The binder covers a surface of a bacterial DUF6876 domain-containing protein made of a helical stretch, neighbouring strands and the loops beside them. Aromatic, aliphatic and charged side chains all lie within reach of the binder's two helices. Every judgment about binding here comes from computation, as does every structure, and none comes from experiment.

The target sequence is: MEQKEQLTPTQILNSLHGFIGSEQFYRIYPNVIITEGVKFLCDQANCFWLIDCIYSYQTIKKVAVETFQVIDLTVDLANHTGLIVVTDGNEVELMRQELEFTDFPLSQIRLYYTDSTVLLPREY

The starting binder, 67 residues long, is: QSLKRRKKQVFNIAKTLFKLAEDEEDLEFVKLAVENMIYNSSLDKEEFKEFMKEIKELFEELEKELQ

Computed backbone of the complex, before any changes:
């Protein structure tokens, strides 16, 4: 019996509202841990690659020096393309990455990166 | 199929970050991070060797474009 069941985009979004804090954390890289809500998102949306992206962006000095970062992913669901924009806490753009292909199932998601931790906004 | 998609994702990251790097220190960190992402992939020995070869060839190509 297969226990793997993917939630619909609407079900994912509704579930995300329930993550208002985290008691358990998961280390992906030495400087990147994720919350319960982010792990749920990654499991349901198959988007651990987004965590890889955040990790890799820390190699750029102007990004790494910002202690609070906002990561916004927007997706053209029809064309399977995306855009990641990283800003500081004051809406100043630090960098962006165009995604030639993504099957991410939501048209938009926002994550925070601070204190080596990737969080959903409601978990902050 | 999955490996081909993963390679494309990693190549796109490398290309973006090489354009954003401001000096040799940034480039060194970019290369290390990209290689770490490959190490963190679930690859057999031959897949890993091929991926690493391809990414290092990409690094050489991107470095030429920065001259």
């Amino acid at each position: 019996m297969e226990q793997k069941e993917q939630l619909t985009p609407t079900q994912i979004l509704n579930s995300l509202h329930g993550f208002i804090g985290s008691e358990q954390f998961y280390r992906i890289y030495p400087n990147v841990i994720i919350t319960e809500g982010v792990k749920f998102l990654c499991d349901q949306a198959n988007c651990f690659w987004l965590i890889d992206c955040i990790y890799s962006y820390q190699t750029i000095k102007k990004v790494a020096v910002e202690t609070f970062q906002v990561i916004d992913l927007t997706v053209d669901l029809a064309n399977h393309t995306g855009l990641i924009v990283v800003t500081d806490g004051n809406e100043v753009e630090l960098m962006r990455q165009e995604l030639e292909f993504t099957d991410f199932p939501l048209s938009q998601i926002r994550l925070y990166y601070t204190d080596s931790t990737v969080l959903l906004p409601r978990e902050y | 199929q999955s490996l081909k998609r993963r390679k494309k994702q990693v190549f796109n990251i490398a290309k973006t970050l090489f354009k954003l790097a401001e000096d040799e220190e940034d480039l060194e960190f970019v290369k290390l991070a990209v290689e770490n992402m490959i190490y963190n992939s679930s690859l057999d020995k031959e897949e890993f060797k091929e991926f690493m070869k391809e990414i290092k060839e990409l690094f050489e190509e991107l470095e030429k474009e920065l001259q």

Each round makes one or more swaps in the parent, the best design so far, and compares the result with it.

## Round 1: position 26

What happens when D becomes H at position 26, in the binder's second helix? The predicted effect is strongly negative, so the parent stays. The aspartate forms a salt bridge with the target's K61, whereas histidine rests against target T59 instead, and binder M37 slips off target Y55. A mostly uncharged ring is probably a poor substitute for an acid beside this lysine.

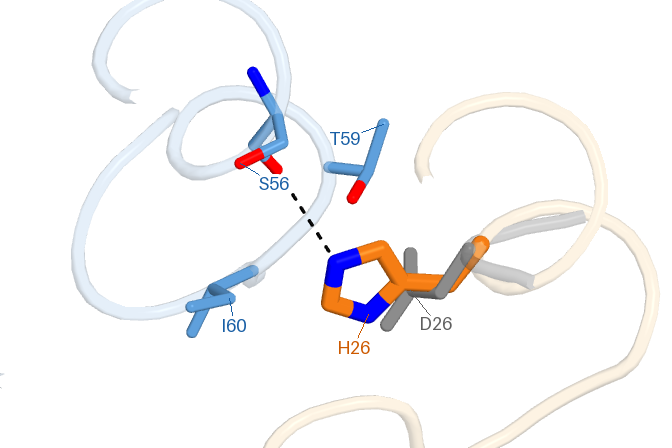
D to H at position 26 near target S56, T59 and I60, with the old binder laid onto the new pose, the old side chain gray, the new one orange and target residues blue. Throughout, dashed lines are the polar contacts of just the one model drawn; the text follows the consensus of the predictions, so the two can differ.

## Round 2: positions 6 and 25

How does the binder fare with R to Y at position 6, in its first helix, and E to R at position 25, in its second? The predicted effect is neutral, and neither swap is kept. Binder R6 gives up its salt bridge to target D52, and binder E25 its bridge to target K61, with neither replacement finding a lasting partner. Binder M37 leaves target S56, but binder N40 gains a hydrogen bond to the backbone of target I28, which may offset some of the loss.

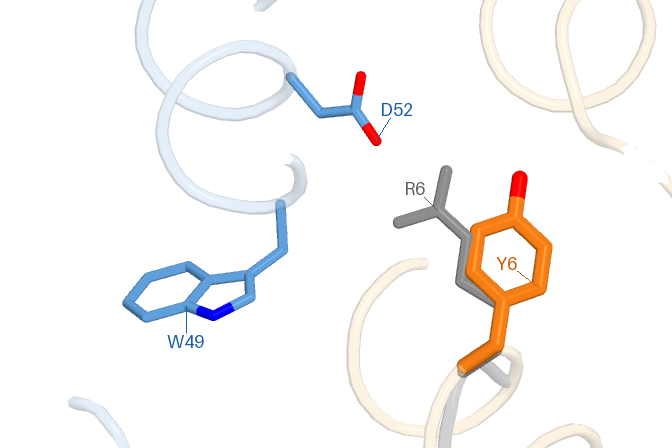
R to Y at position 6, beside target W49 and D52.

## Round 3: position 25

What does E to R at position 25 do by itself? Again the predicted effect is neutral, and the parent stands. The bridge to target K61 disappears, and the arginine holds on to nothing. Binder D23 and D26 also pair with that lysine in the parent, so E25 may be a spare.

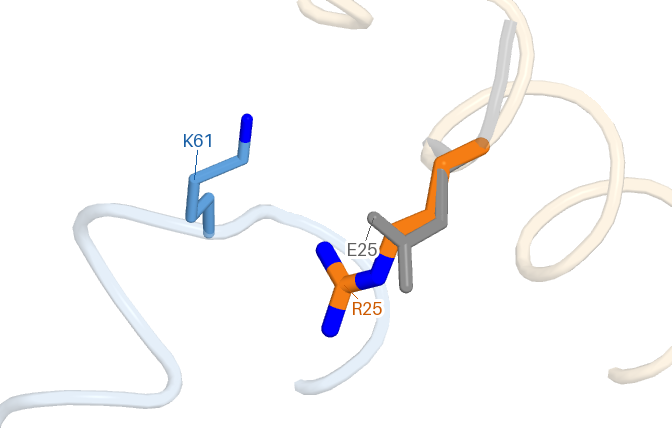
E to R at position 25, with target K61.

## Round 4: position 12

What follows from N to R at position 12, in the first helix? The swap has a large negative predicted effect and is dropped. The asparagine only grazes target Q97 and E100, while arginine lies against target L99 and hydrogen-bonds to the backbone of target F101. Binder I13 picks up target D52, but binder R5 loses its packing against F101. The new arginine may compete with R5 for that loop, though the contacts hardly explain so steep a fall.

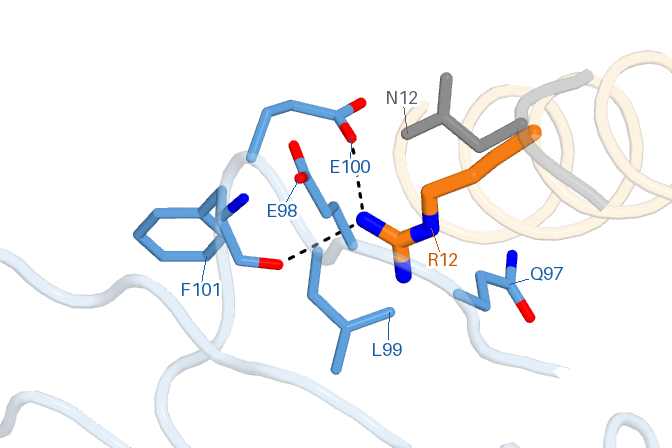
N to R at position 12, along target Q97, E98, L99, E100 and F101.

## Round 5: position 30

Does V to I at position 30, in the second helix, change anything? It does: the predicted effect is positive, and this design becomes the parent. Both side chains only brush target T59 and I60, so the contacts offer no explanation. The extra carbon may fill a little space near I60 or steady the binder's own helices.

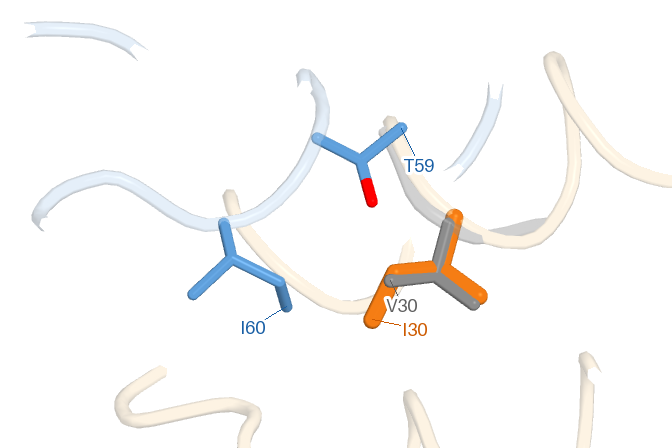
V to I at position 30, near target T59 and I60.

## Round 6: positions 33 and 36

What comes of A to Y at position 33 with N to F at position 36, both in the second helix? Together they have a neutral predicted effect and are set aside. Tyrosine keeps the alanine's contact with target Y55 and extends to T59. Phenylalanine trades the asparagine's hydrogen bond and packing with Y55 for contact with target Y29 and P30. Elsewhere, binder N12 bonds to the backbone of target E98, and binder M37 leaves target S56. Gains and losses appear to cancel.

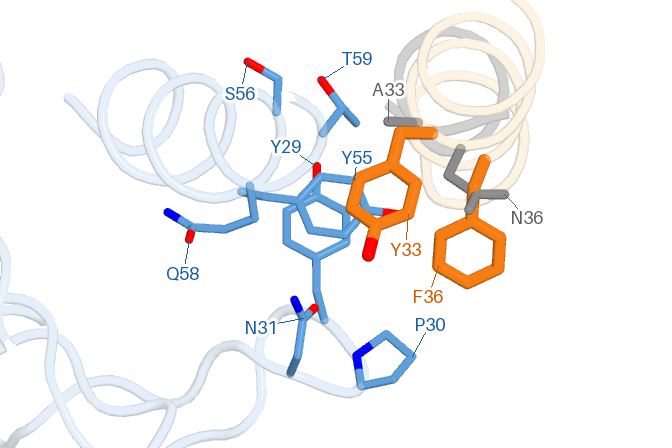
A to Y at position 33 and N to F at position 36, among target Y29, P30, N31, Y55, S56, Q58 and T59.

## Round 7: position 6

How does R to S at position 6 compare with the parent? Its predicted effect is negative, so the arginine stays. Serine is short and uncharged, and the salt bridge to target D52 is gone. Yet tyrosine lost the same bridge in round 2, alongside another swap, without evident cost, so side-chain size or helix stability may matter as well as charge.

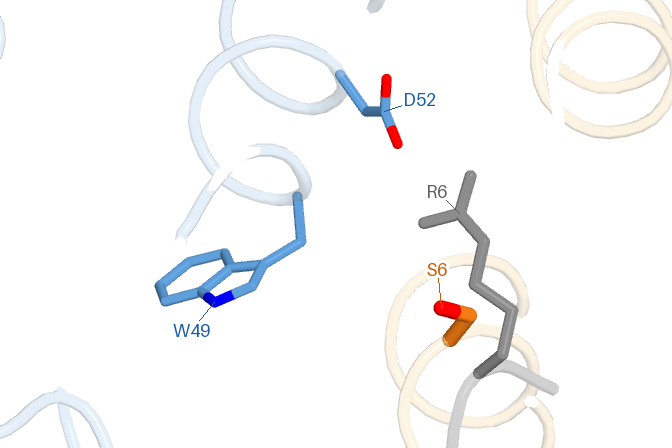
R to S at position 6, beside target W49 and D52.

## Round 8: position 33

What about A to W at position 33? The predicted effect is sharply negative, and the swap is discarded. Tryptophan touches target S56 and T59 as well as Y55, but binder N36 loses both its bond and its packing with Y55. Binder Q9 switches from packing against target W49 to bonding with its backbone, while binder E25 gains a bridge to target K61 and binder D26 meets target I60. Since tyrosine was tolerated in round 6, with position 36 also changed, the larger double ring may be what shifts the binder.

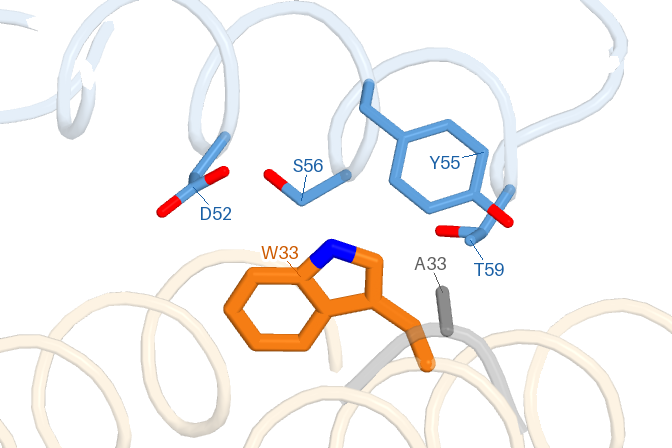
A to W at position 33, with target D52, Y55, S56 and T59.

## Round 9: positions 6 and 17

What results from R to E at position 6 and L to E at position 17, both in the first helix? The pair has a strongly negative predicted effect, leaving the parent in place. Binder E6 loses the bridge to target D52 and brings a like charge near it. Binder E17 keeps the leucine's contacts with target S56 and I60 and adds a hydrogen bond to S56, but burying an acid beside isoleucine is usually costly. Either swap could be responsible.

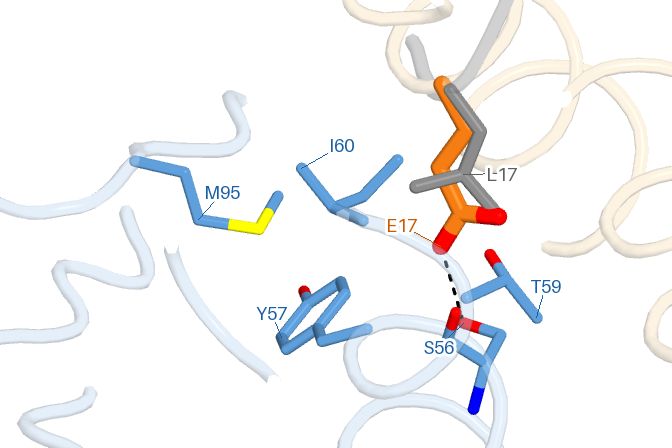
L to E at position 17, facing target S56, Y57, T59, I60 and M95.

## Round 10: positions 9 and 20

How do Q to H at position 9 and L to I at position 20 play out in the first helix? The predicted effect is positive, and both enter the new parent. Glutamine simply lies against target W49, whereas histidine also bonds to its backbone and both touches and hydrogen-bonds to target D52. Isoleucine keeps the leucine's nonpolar contacts with target I60 and M95. Binder E25 bridges to target K61, binder D26 bonds to that lysine's backbone, and binder I30 settles against target I60, though binder M37 leaves target S56. A ring that can hydrogen-bond seems well suited to this spot, but neither swap is tested alone.

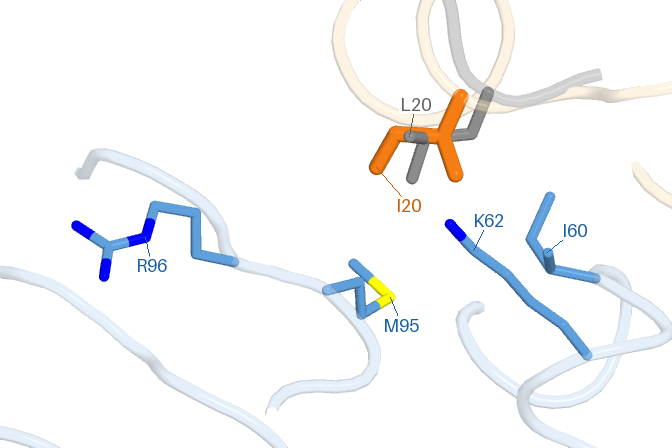
L to I at position 20, near target I60, K62, M95 and R96.

## Round 11: position 17

What does L to I at position 17 bring? Here the predicted effect is negative, and leucine is retained. Both residues meet target S56 and I60, but isoleucine exchanges target M95 for Y57, while binder M37 regains S56. The two are equally large and nonpolar, so shape probably matters: leucine branches farther from the backbone and may reach M95 more easily.

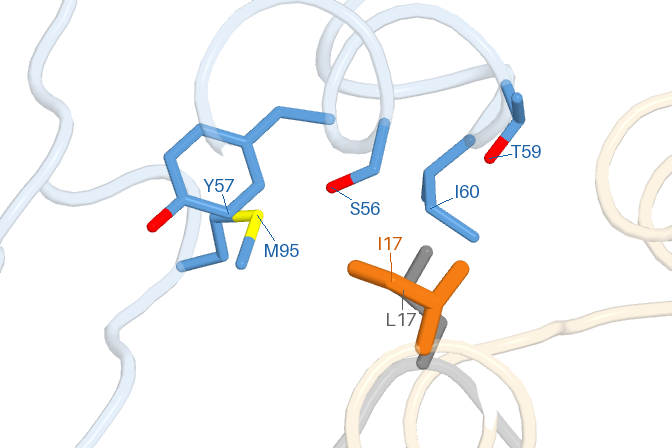
L to I at position 17, facing target S56, Y57, T59, I60 and M95.

## Round 12: positions 17 and 25

And if L to I at position 17 comes with E to R at position 25? The predicted effect is negative, so neither is carried forward. Binder I17 keeps only target S56, losing I60 and M95. Binder R25 has no lasting partner, and binder D26 loses its bridge and backbone bond to target K61. Given rounds 3 and 11, the isoleucine is the likelier cause.

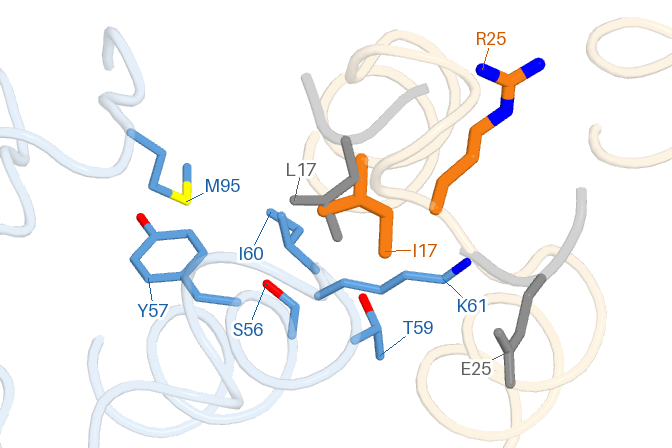
L to I at position 17 and E to R at position 25, with target S56, Y57, T59, I60, K61 and M95.

## Round 13: position 5

What does R to E at position 5 do, early in the first helix? The predicted effect is neutral, and the parent is unchanged. The arginine's salt bridge to target D103 vanishes, and glutamate forms nothing durable in its place. This pair at the rim is probably exposed to water, where a salt bridge often adds little.

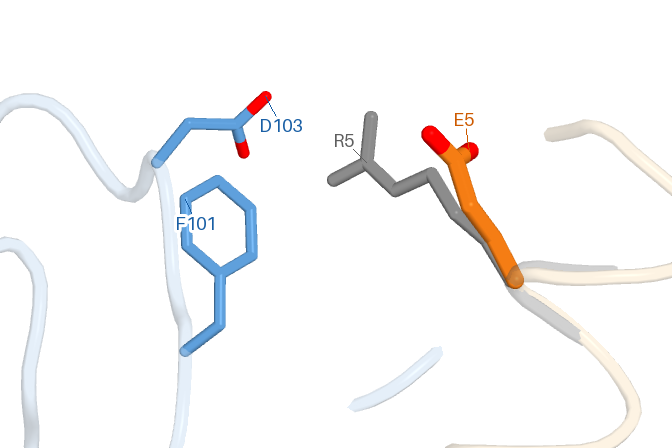
R to E at position 5, near target F101 and D103.

## Round 14: positions 13 and 33

Where do I to Y at position 13, in the first helix, and A to W at position 33 lead? The predicted effect is heavily negative, and both are dropped. In the parent, binder I13 sits against target D52 and C53, and binder A33 against target Y55. The variant cannot be placed reliably, so its contacts are unknown. Tryptophan was already harmful alone, which leaves the tyrosine's share uncertain.

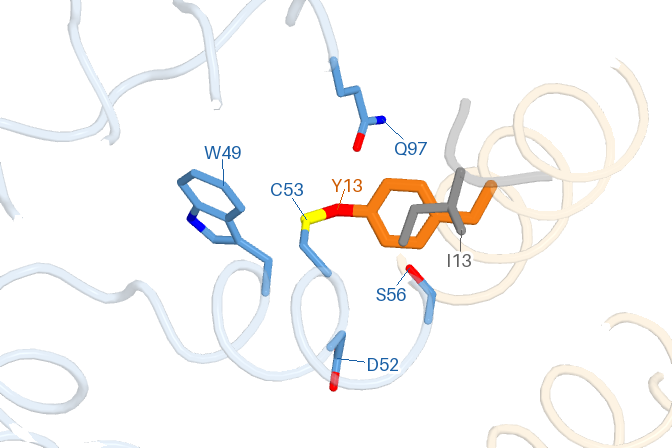
I to Y at position 13, with target W49, D52, C53, S56 and Q97.

## Round 15: positions 1 and 37

What follows from Q to M at position 1, the binder's tip, and M to I at position 37, in the second helix? A positive predicted effect makes this the new parent. The glutamine has no regular partner, but methionine lies against target W49, a natural match for a nonpolar chain. Binder I37 keeps the old contacts with target Y29, D52 and Y55 using a less flexible side chain, and binder N12 gains a bond to the backbone of target E98. The credit cannot be divided between the swaps.

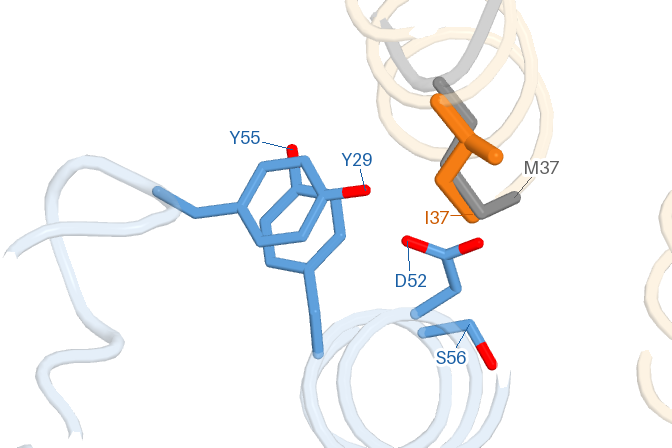
M to I at position 37, among target Y29, D52, Y55 and S56.

## Round 16: positions 29 and 37

How does the second helix take F to H at position 29 and I to V at position 37? The predicted effect is neutral, and the parent holds. Histidine covers target T59 as phenylalanine does, valine still meets target Y29, D52 and Y55, and binder L17 adds target Y57. Each replacement seems similar enough in shape to do the same job.

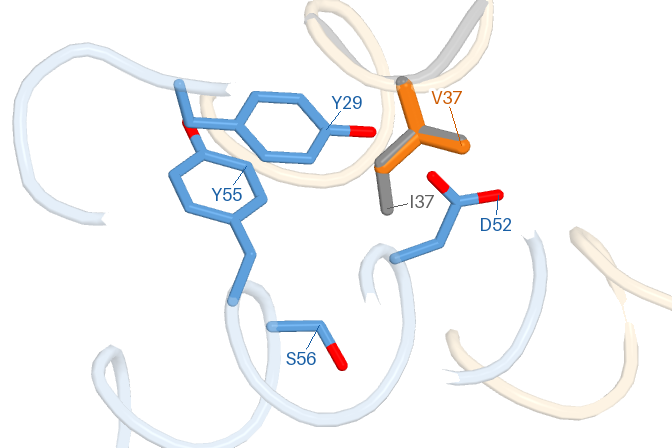
I to V at position 37, among target Y29, D52, Y55 and S56.

## Round 17: positions 13 and 37

What happens with I to F at position 13 and I to L at position 37? The predicted effect is strongly negative, and neither is kept. No trustworthy arrangement emerges to compare with the parent, where binder I13 meets target D52 and C53 and binder I37 meets target Y29, D52 and Y55. Position 37 has accepted methionine, isoleucine and valine, so a crowded ring at 13 is the stronger suspect, though leucine is not cleared.

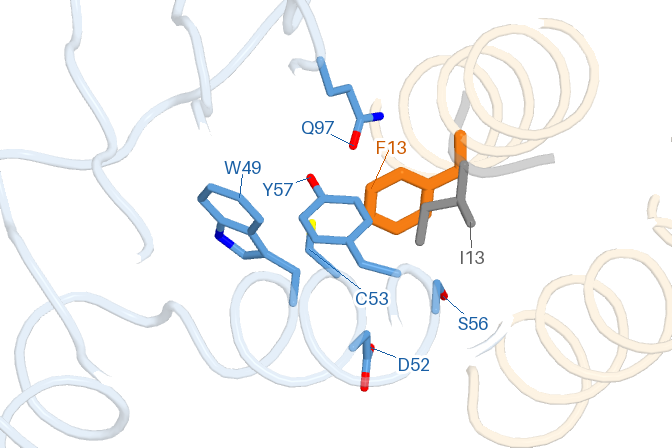
I to F at position 13, with target W49, D52, C53, S56, Y57 and Q97.

## Round 18: positions 5 and 37

What is the result of R to E at position 5 with I to V at position 37? The predicted effect is neutral, so the parent remains. Position 5 loses target F101 and D103, and binder E25 loses its bridge to target K61, while valine preserves the contacts with target Y29, D52 and Y55. As in earlier rounds, these outer salt bridges look dispensable.

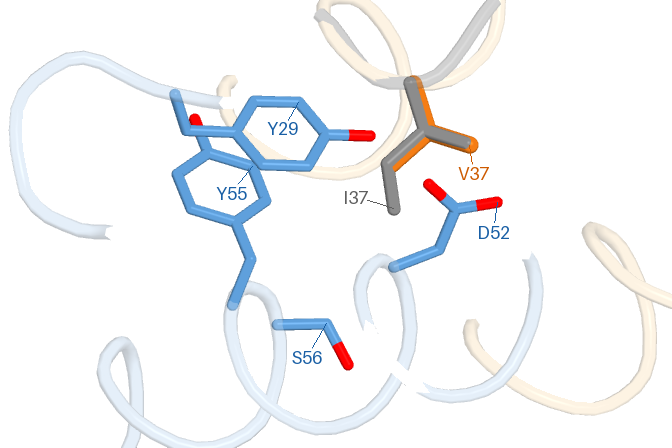
I to V at position 37, beside target Y29, D52, Y55 and S56.

## Round 19: positions 25 and 36

How do E to L at position 25 and N to V at position 36 fare? Their predicted effect is severely negative, and both are discarded. Neither replacement can reproduce the parent's polar links, from binder E25 to target K61 and from binder N36 to target Y55, and the variant's position on the target is too uncertain to read. Each link has been lost before without harm, so these contacts alone do not explain the result.

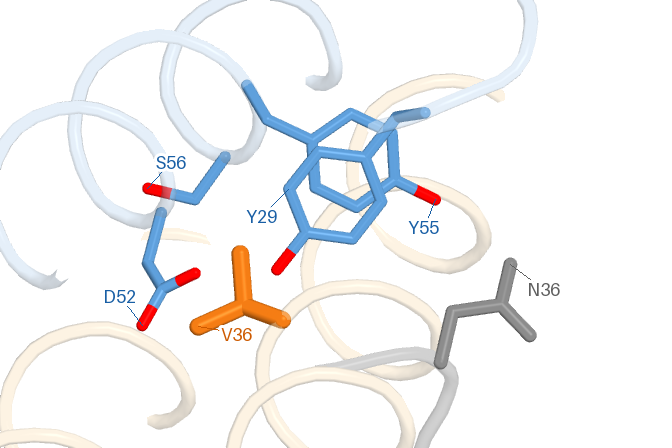
N to V at position 36 near target Y29, D52, Y55 and S56, with the variant laid onto the earlier design's pose.

## What the target wants

The best design is the one from round 15: MSLKRRKKHVFNIAKTLFKIAEDEEDLEFIKLAVENIIYNSSLDKEEFKEFMKEIKELFEELEKELQ

It carries Q to M at position 1, Q to H at position 9, L to I at position 20, V to I at position 30 and M to I at position 37. Their combined predicted effect is strongly positive relative to the start, and the modelled interface is confident.

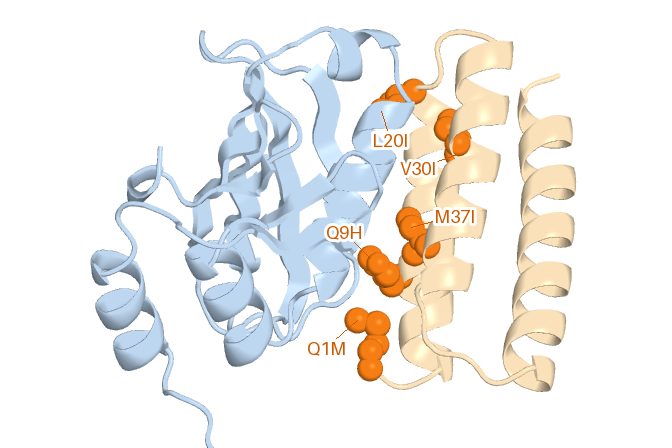
The whole final complex, with the target pale blue, the binder pale orange and side chains that differ from the start as orange spheres.

The predictions favor a nonpolar centre, with binder L17, I20 and I30 around target I60, and the first two reaching M95. Binder position 37 suits isoleucine or valine against target Y29, D52 and Y55. Alanine at 33 and asparagine at 36 serve Y55 well, and a ring at 29 covers target T59.

Around that centre, they favor aspartate at binder position 26 for target K61 and arginine at 6 for target D52. Histidine at 9 and methionine at 1 suit target W49, although each arrived with a second swap. The charges at binder positions 5 and 25 appear more negotiable.

The predictions argue against histidine at binder position 26, arginine at 12, serine at 6, isoleucine at 17 and tryptophan at 33. On evidence from paired swaps only, they also discourage aromatic rings at 13, acids at 6 and 17, and leucine at 25 with valine at 36.